# Side-chain edits in a nanobody against tRNA-specific adenosine deaminase

The target was a bacterial tRNA-specific adenosine deaminase.

Target sequence: MDDMYWMEQALEQARRAQAVGEVPVGAVLVADSRVIGTGRNAPVSTRDPTAHAEIGALRSAADARGNYRLPGTVLYVTVEPCTMCVGAIVHARVARVVFGAAEPKAGASDLFADARYNHRVAVTGGVLAEECGALLSAFFRSRRGSV

Starting nanobody, numbered sequentially: QVQLVESGGGLVQAGGSLRLSCAASGNIDSNYEMGWYRQTPGSQRELVATILYLYYGNAGNTNYVDSVKGRFTISGDNAKNTVYLQMSSLKPEDTAVYYCNLFIFNFRLGDYEDYWGQGTQVTVSS

Modelled complex:
């Protein structure tokens, strides 16, 4: 299974977020050729400002394994992680992050290289970026009123 | 502040062609979508064609209203923040004011900015 295959699984989580009126960001955490955690953006419906797709995927996997550390895992997320999620991903000892669409204002994937962190996360961006971006663009268009 | 400059409208016979252009001035350091909407008197603006530009991105997805598919082509030059609408096989029902739109969004924060051109009249005579 290649990165595009797993990013398609993250996109399905994003579509589930869209279906309930959340900004469509999705994530899956992968180990041993299996999804071990899933998450979708849900801060509005949960009233939780930390309920990003990445956080959901990490929590899902950590609960299933009984451990907050998830070494040897790959996180797929449809949008570049923000500063909060970079920190969570590093603390979870995720080995690699693959993201779809870049986010120049709120995205913080450059922080994975910050010297303050004692764990290195390999980073790949741009996987299915056009598909990930198109889903988001359609969502924001649907949320603006009559033009 | 972003400003949009439109050009290329006019009067054309049915079956003819026109090319609209729209340039955005200012710094666009975000993911954004540019495109064209049109409006006839008494109606709301309707989407005609859009093109998505992703940061670090390849040329992005295009989107068209069904009534113009195969006749209109949107394209752009991301380095110049400019989009073009090539309109071919024009019909009288394409007569409208065409507005350039720049739609800037932040995927994580849910914010957006919406900018509109002044509009350019396209009139297709039978």
């Amino acid at each position: 299974m290649d990165d595009m295959y797993w990013m398609e699984q993250a996109l399905e989580q994003a579509r589930r977020a869209q279906a309930v009126g959340e900004v469509p960001v999705g994530a899956v955490l992968v180990a041993d050729s299996r999804v071990i955690g899933t998450g979708r953006n849900a801060p509005v419906s949960t009233r939780d400002p930390t309920a990003h797709a990445e956080i959901g995927a990490l929590r899902s996997a950590a609960d299933a394994r009984g451990n907050y550390r998830l070494p040897g895992t790959v996180l797929y997320v449809t949008v570049e992680p923000c500063t909060m999620c970079v920190g969570a991903i590093v603390h979870a000892r995720v080995a690699r992050v693959v993201f779809g669409a870049a986010e120049p204002k709120a995205g913080a994937s450059d922080l994975f290289a910050d010297a303050r962190y004692n764990h290195r996360v390999a980073v790949t961006g741009g996987v299915l970026a056009e598909e990930c971006g198109a889903l988001l663009s359609a969502f924001f268009r649907s949320r603006r009123g009559s033009v | 502040q972003v400003q949009l400059v439109e050009s290329g409208g006019g009067l054309v016979q049915a079956g003819g062609s026109l090319r609209l252009s729209c340039a955005a001035s200012g710094n666009i350091d975000s993911n954004y979508e540019m495109g064209w909407y049109r409006q006839t008197p008494g109606s709301q603006r309707e989407l005609v064609a859009t093109i998505l530009y992703l940061y670090y991105g390849n040329a992005g997805n295009t989107n068209y209203v069904d009534s113009v598919k195969g006749r209109f082509t949107i394209s752009g030059d991301n380095a110049k923040n400019t989009v073009y609408l090539q309109m071919s096989s024009l019909k009288p029902e394409d007569t409208a004011v065409y507005y350039c739109n720049l739609f800037i969004f932040n995927f994580r924060l849910g914010d957006y900015e919406d900018y509109w051109g002044q509009g350019t009249q396209v009139t297709v005579s039978s």

All structures and effects on binding were computed predictions, not measurements.

## Asn31Leu

Swapping in Asn31Leu gave a far weaker predicted binder than the starting design, which served as the reference. In CDR1, Asn31 had hydrogen-bonded to the backbone of target Ala102. Leucine's side chain cannot make that bond, which may explain why the variant could not be placed reliably on the target.

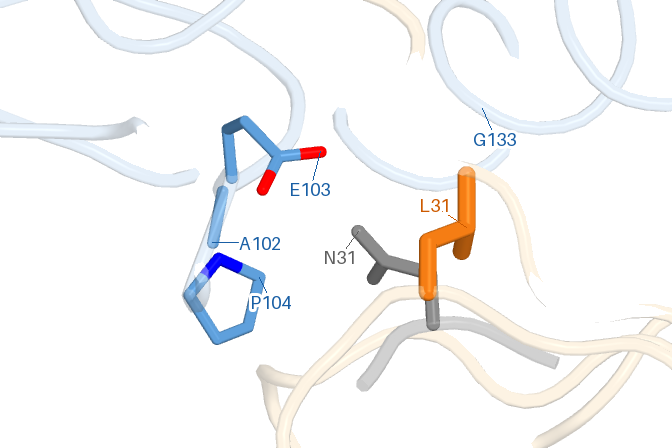
Asn31Leu near Ala102, Glu103, Pro104 and Gly133, with the old side chain gray, the new one orange and target residues blue. The close-ups each come from a single predicted structure, whose polar contacts are dashed; the text follows the consensus of the predictions, so the two can differ.

## Thr50Ser

The Thr50Ser mutant was expected to bind much as the reference did and was not kept. Thr50, in CDR2, only grazed target Arg141, and serine made no persistent contact, so the lost methyl group apparently contributed little.

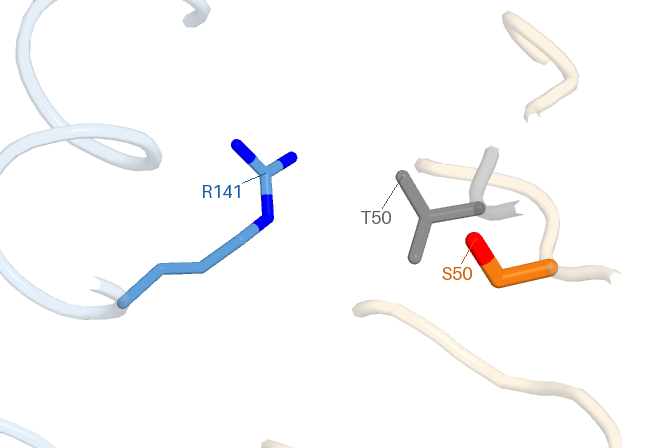
Thr50Ser beside target Arg141.

## Arg108Trp

Arg108Trp sharply weakened predicted binding. In CDR3, Arg108 had formed a salt bridge with target Glu54 and hydrogen bonds to His52 and the backbone of Val79 and Glu80. Tryptophan packed more widely, reaching Val25 and Cys82, but of those polar links it kept only the one to Glu80. Bulk seemed a poor substitute for the charged network.

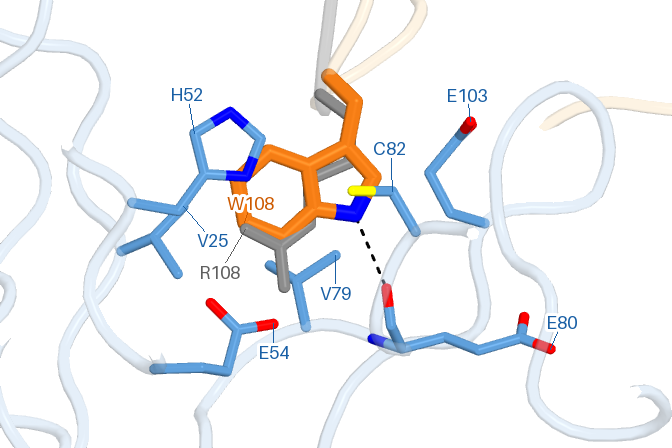
Arg108Trp among target Val25, His52, Glu54, Val79, Glu80 and Cys82.

## Asp111Met

Asp111Met made for a much worse binder in the prediction, with no dependable placement on the target. Asp111, in CDR3, had merely brushed target Phe140, so its contacts did not explain the loss.

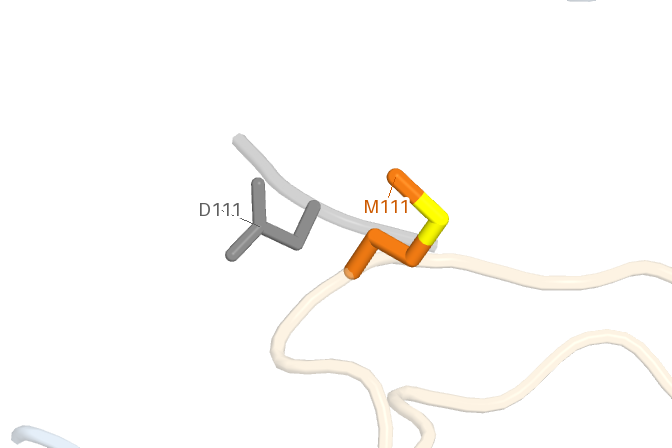
Asp111Met laid onto the reference pose, with no target residue close enough to draw.

## Asn106Tyr

Computationally, the nanobody carrying Asn106Tyr bound more favorably than the reference and replaced it. Both side chains at this CDR3 position lay against target Lys105. An aromatic ring may cover the lysine's long hydrocarbon stem better than a small amide, although no new partner appeared.

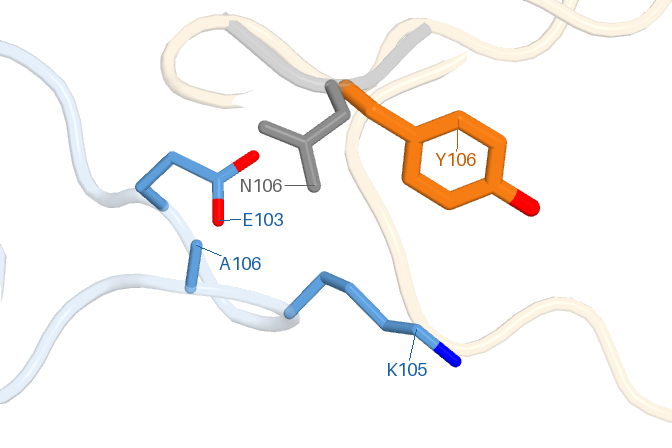
Asn106Tyr beside target Glu103, Lys105 and Ala106.

## Tyr56Gly

Swapping in Tyr56Gly produced a stronger predicted binder, which became the reference. Tyr56, in CDR2, had rested on target Phe99, Ala102, Gly125 and Gly126, whereas glycine held no lasting contact. Elsewhere, binder Gln44 gained a hydrogen bond to target Ser146, and binder Leu54 shifted from target Glu130 to Ala129. Removing the ring may have let the nanobody settle more comfortably.

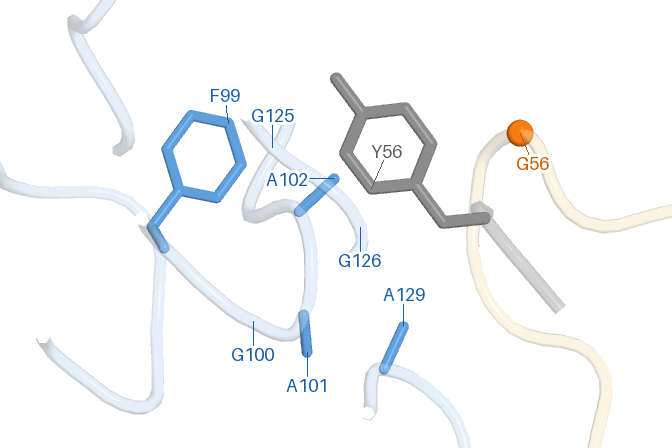
Tyr56Gly near target Phe99, Ala102, Gly125, Gly126 and Ala129.

## Asp111Ala

The Asp111Ala mutant was predicted to bind about as avidly as the reference, which was retained. Like aspartate, alanine hardly reached target Phe140, suggesting that the negative charge was dispensable. Binder Gln44 lost its bond to target Ser146 at no evident cost.

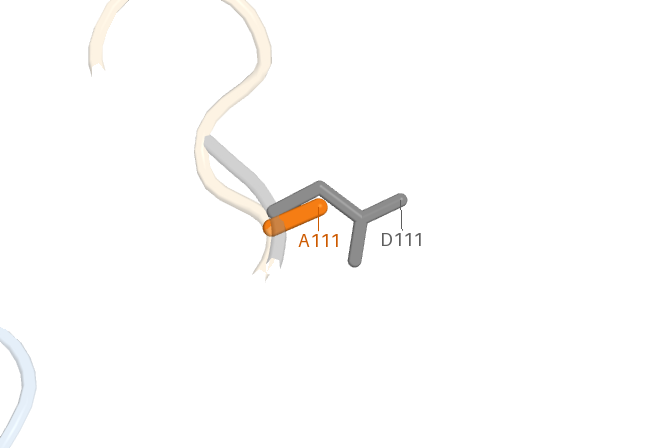
Asp111Ala, with no target residue close enough to draw.

## Arg108Glu

Arg108Glu severely weakened modelled binding. Glutamate still packed against target Val79 and Glu103, but it gave up arginine's hydrogen bonds and put a negative charge beside Glu54. Repulsion in place of a salt bridge probably added to the loss.

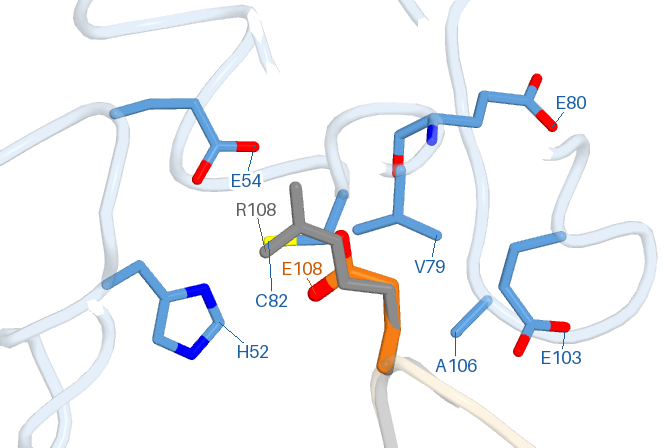
Arg108Glu among target His52, Glu54, Val79, Glu80 and Glu103.

## Phe107Ala

Phe107Ala brought little change in predicted binding and was not adopted. Phe107, in CDR3, had contacted target Val79, Gly133, Leu136 and Phe140, and its backbone had hydrogen-bonded to Glu103. Alanine kept only the Leu136 contact. New interactions may have compensated: binder Phe105 reached target Leu136, Tyr112 reached Phe140, and Glu33 hydrogen-bonded to Ser137.

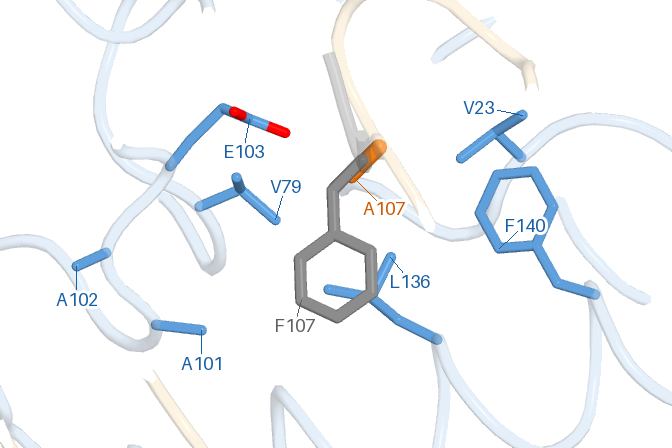
Phe107Ala near target Val79, Glu103, Leu136 and Phe140.

## Arg108Asn

Computationally, the Arg108Asn variant bound far less favorably than the reference. Asparagine hydrogen-bonded to the backbone of target Glu80 and, through its own backbone, to Glu103, but it lost the links to His52, Glu54 and Val79. Polarity without arginine's reach and charge appeared insufficient.

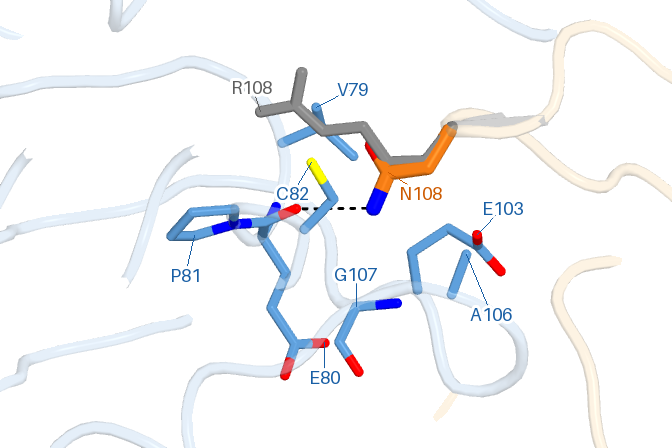
Arg108Asn near target Val79, Glu80, Cys82 and Glu103.

## Phe103Met

Swapping in Phe103Met strengthened predicted binding, and this variant became the reference. At this CDR3 position, methionine met the same target residues as phenylalanine: Phe140, Arg141 and Arg144. Its flexible chain may have fitted better between the ring and the arginine stems. Binder Leu47 and Leu52 also gained contacts with target Arg141 and Gly133, respectively, while Tyr55 left Ala102.

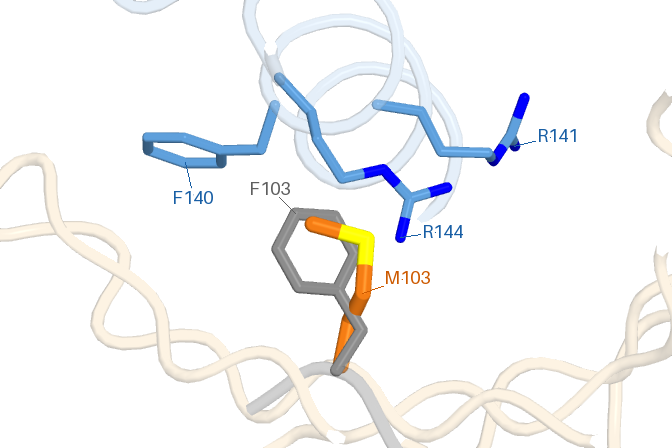
Phe103Met beside target Phe140, Arg141 and Arg144.

## Arg108His

The Arg108His mutant was expected to bind less avidly than the reference. Histidine contacted target Val79, Cys82, Glu103 and Ala106 and kept the hydrogen bond to the Glu80 backbone. Being shorter and mostly uncharged, it did not reproduce the links to Glu54 and His52, which likely accounted for the decline.

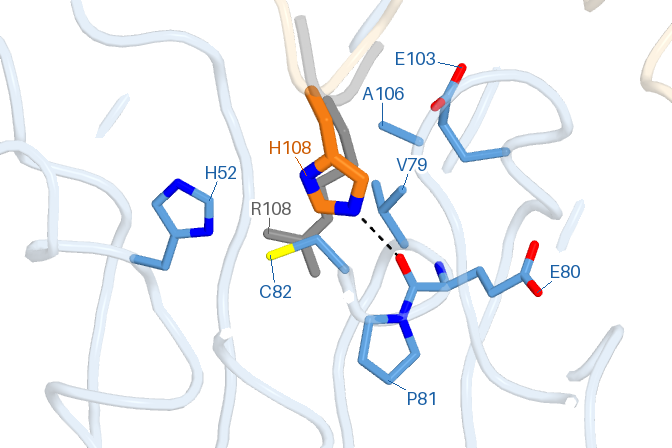
Arg108His among target His52, Val79, Glu80, Cys82 and Glu103.

## Gly110Arg

Gly110Arg had no clear effect on predicted binding, so the reference stood. Gly110, in CDR3, had only skirted target Val23 and Phe140. Arginine added a salt bridge to Glu22, a hydrogen bond to the Gly21 backbone and packing on Val23 and Val44, but it also approached the like-charged Arg143. The binder's framework meanwhile lost contacts with target Ser146 and Val147, so gains and losses may have cancelled.

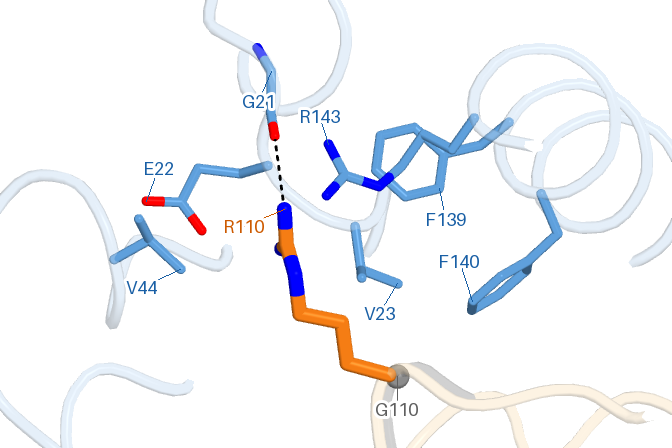
Gly110Arg near target Gly21, Glu22, Val23, Val44 and Arg143.

## Asn31Phe

Asn31Phe yielded a far worse predicted binder. The ring lay on target Gly133, which binder Leu54 and Phe107 no longer touched, and the hydrogen bond to the target's Ala102 backbone disappeared. As with leucine, a hydrophobic side chain apparently could not replace that polar anchor.

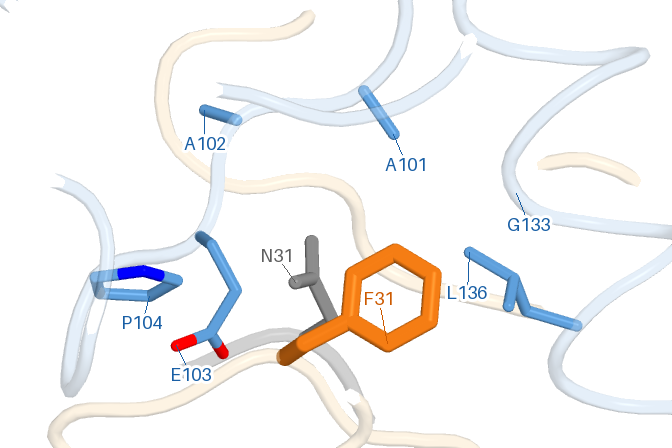
Asn31Phe near target Ala102, Pro104, Gly133 and Leu136.

## Leu109Val

Computationally, the Leu109Val variant bound comparably to the reference and was set aside. Leu109, in CDR3, had packed against target Ala106, which the shorter valine scarcely reached. This contact therefore seemed minor.

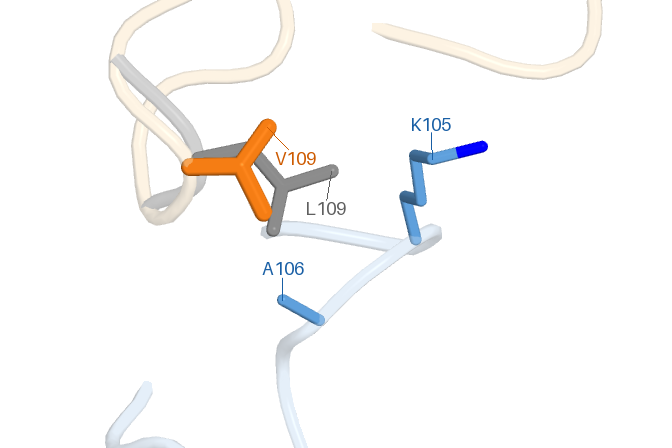
Leu109Val beside target Lys105 and Ala106.

## Asp111Lys

Swapping in Asp111Lys left predicted binding about level with the reference, and the edit was not kept. Lysine, like aspartate, stayed at the fringe of target Phe140. With charge reversal tolerated too, neither charge nor length readily explained the earlier methionine result, which had been obtained on the starting design.

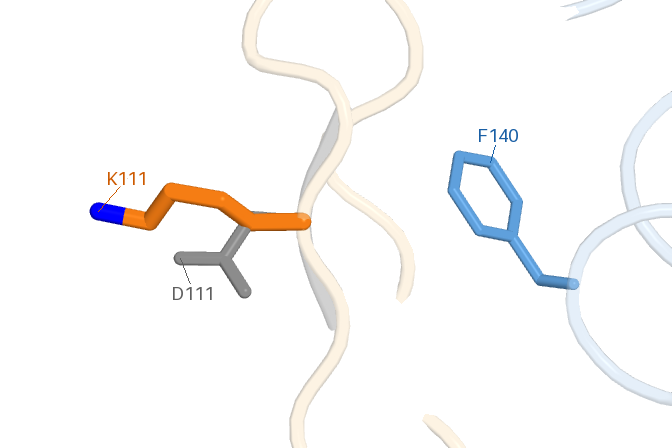
Asp111Lys beside target Phe140.

## Phe107Leu

The Phe107Leu mutant was predicted to bind far less avidly than the reference. Leucine kept the backbone hydrogen bond to target Glu103 and the contact with Leu136, and it touched Val79, but it lost Gly133 and Phe140. The binder's framework also lost contacts with target Ser146 and Val147. Because alanine had been tolerated in an earlier reference, loss of the ring alone could not explain this. Leucine may have prevented the compensating rearrangement seen with alanine.

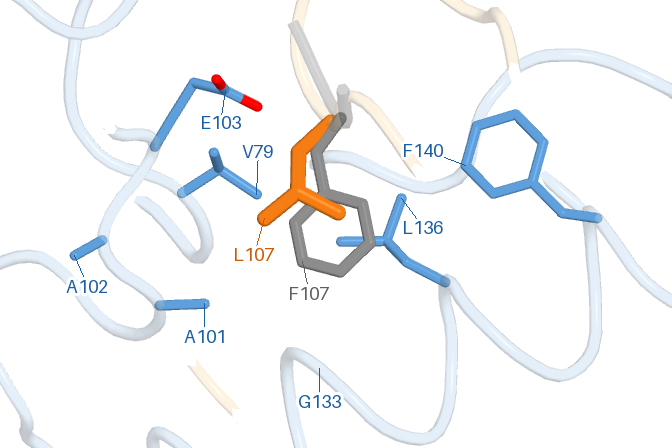
Phe107Leu among target Val79, Glu103, Gly133, Leu136 and Phe140.

## The final design and the target's preferences

The best design combined Tyr56Gly, Phe103Met and Asn106Tyr. It was predicted to bind far better than the starting nanobody, with a confidently modelled interface.

Final sequence: QVQLVESGGGLVQAGGSLRLSCAASGNIDSNYEMGWYRQTPGSQRELVATILYLYGGNAGNTNYVDSVKGRFTISGDNAKNTVYLQMSSLKPEDTAVYYCNLMIFYFRLGDYEDYWGQGTQVTVSS

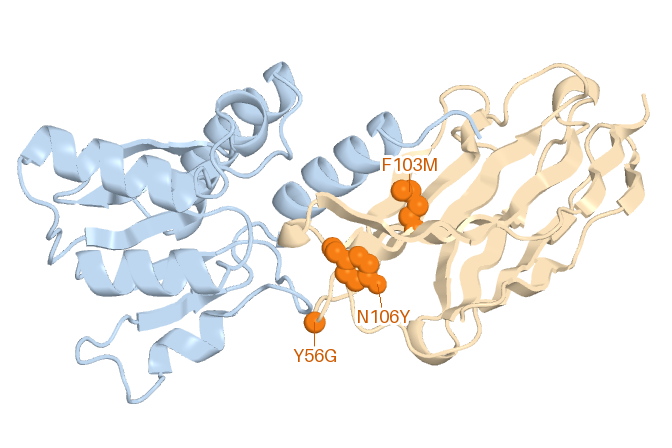
The final complex, with the target pale blue, the binder pale orange and side chains that differ from the start as orange spheres.

The predictions favored preserving two polar anchors on the binder. Arg108 supplied a long, positive hydrogen-bond donor to target His52, Glu54 and the backbone of Val79 and Glu80, and every replacement tried fared worse. Asn31 supplied a small amide to the target's Ala102 backbone, where both hydrophobic replacements fared much worse.

Around these anchors, the predictions favored flexible methionine at binder position 103 against target Phe140, Arg141 and Arg144, tyrosine at 106 against target Lys105, and glycine over tyrosine at 56. Binder Leu52, Leu54, Phe105 and Phe107 covered the target surface from Ala129 to Phe140, while Glu33 and Asp114 paired with target Arg141 and Arg144. Of these six, only Phe107 was edited, and it tolerated alanine but not leucine.

The tolerated edits at binder positions 50, 109, 110 and 111 offered no predicted gain, and methionine at 111 was disfavored. Above all, the predictions argued against trading a polar anchor for hydrophobic bulk or placing a negative charge beside target Glu54.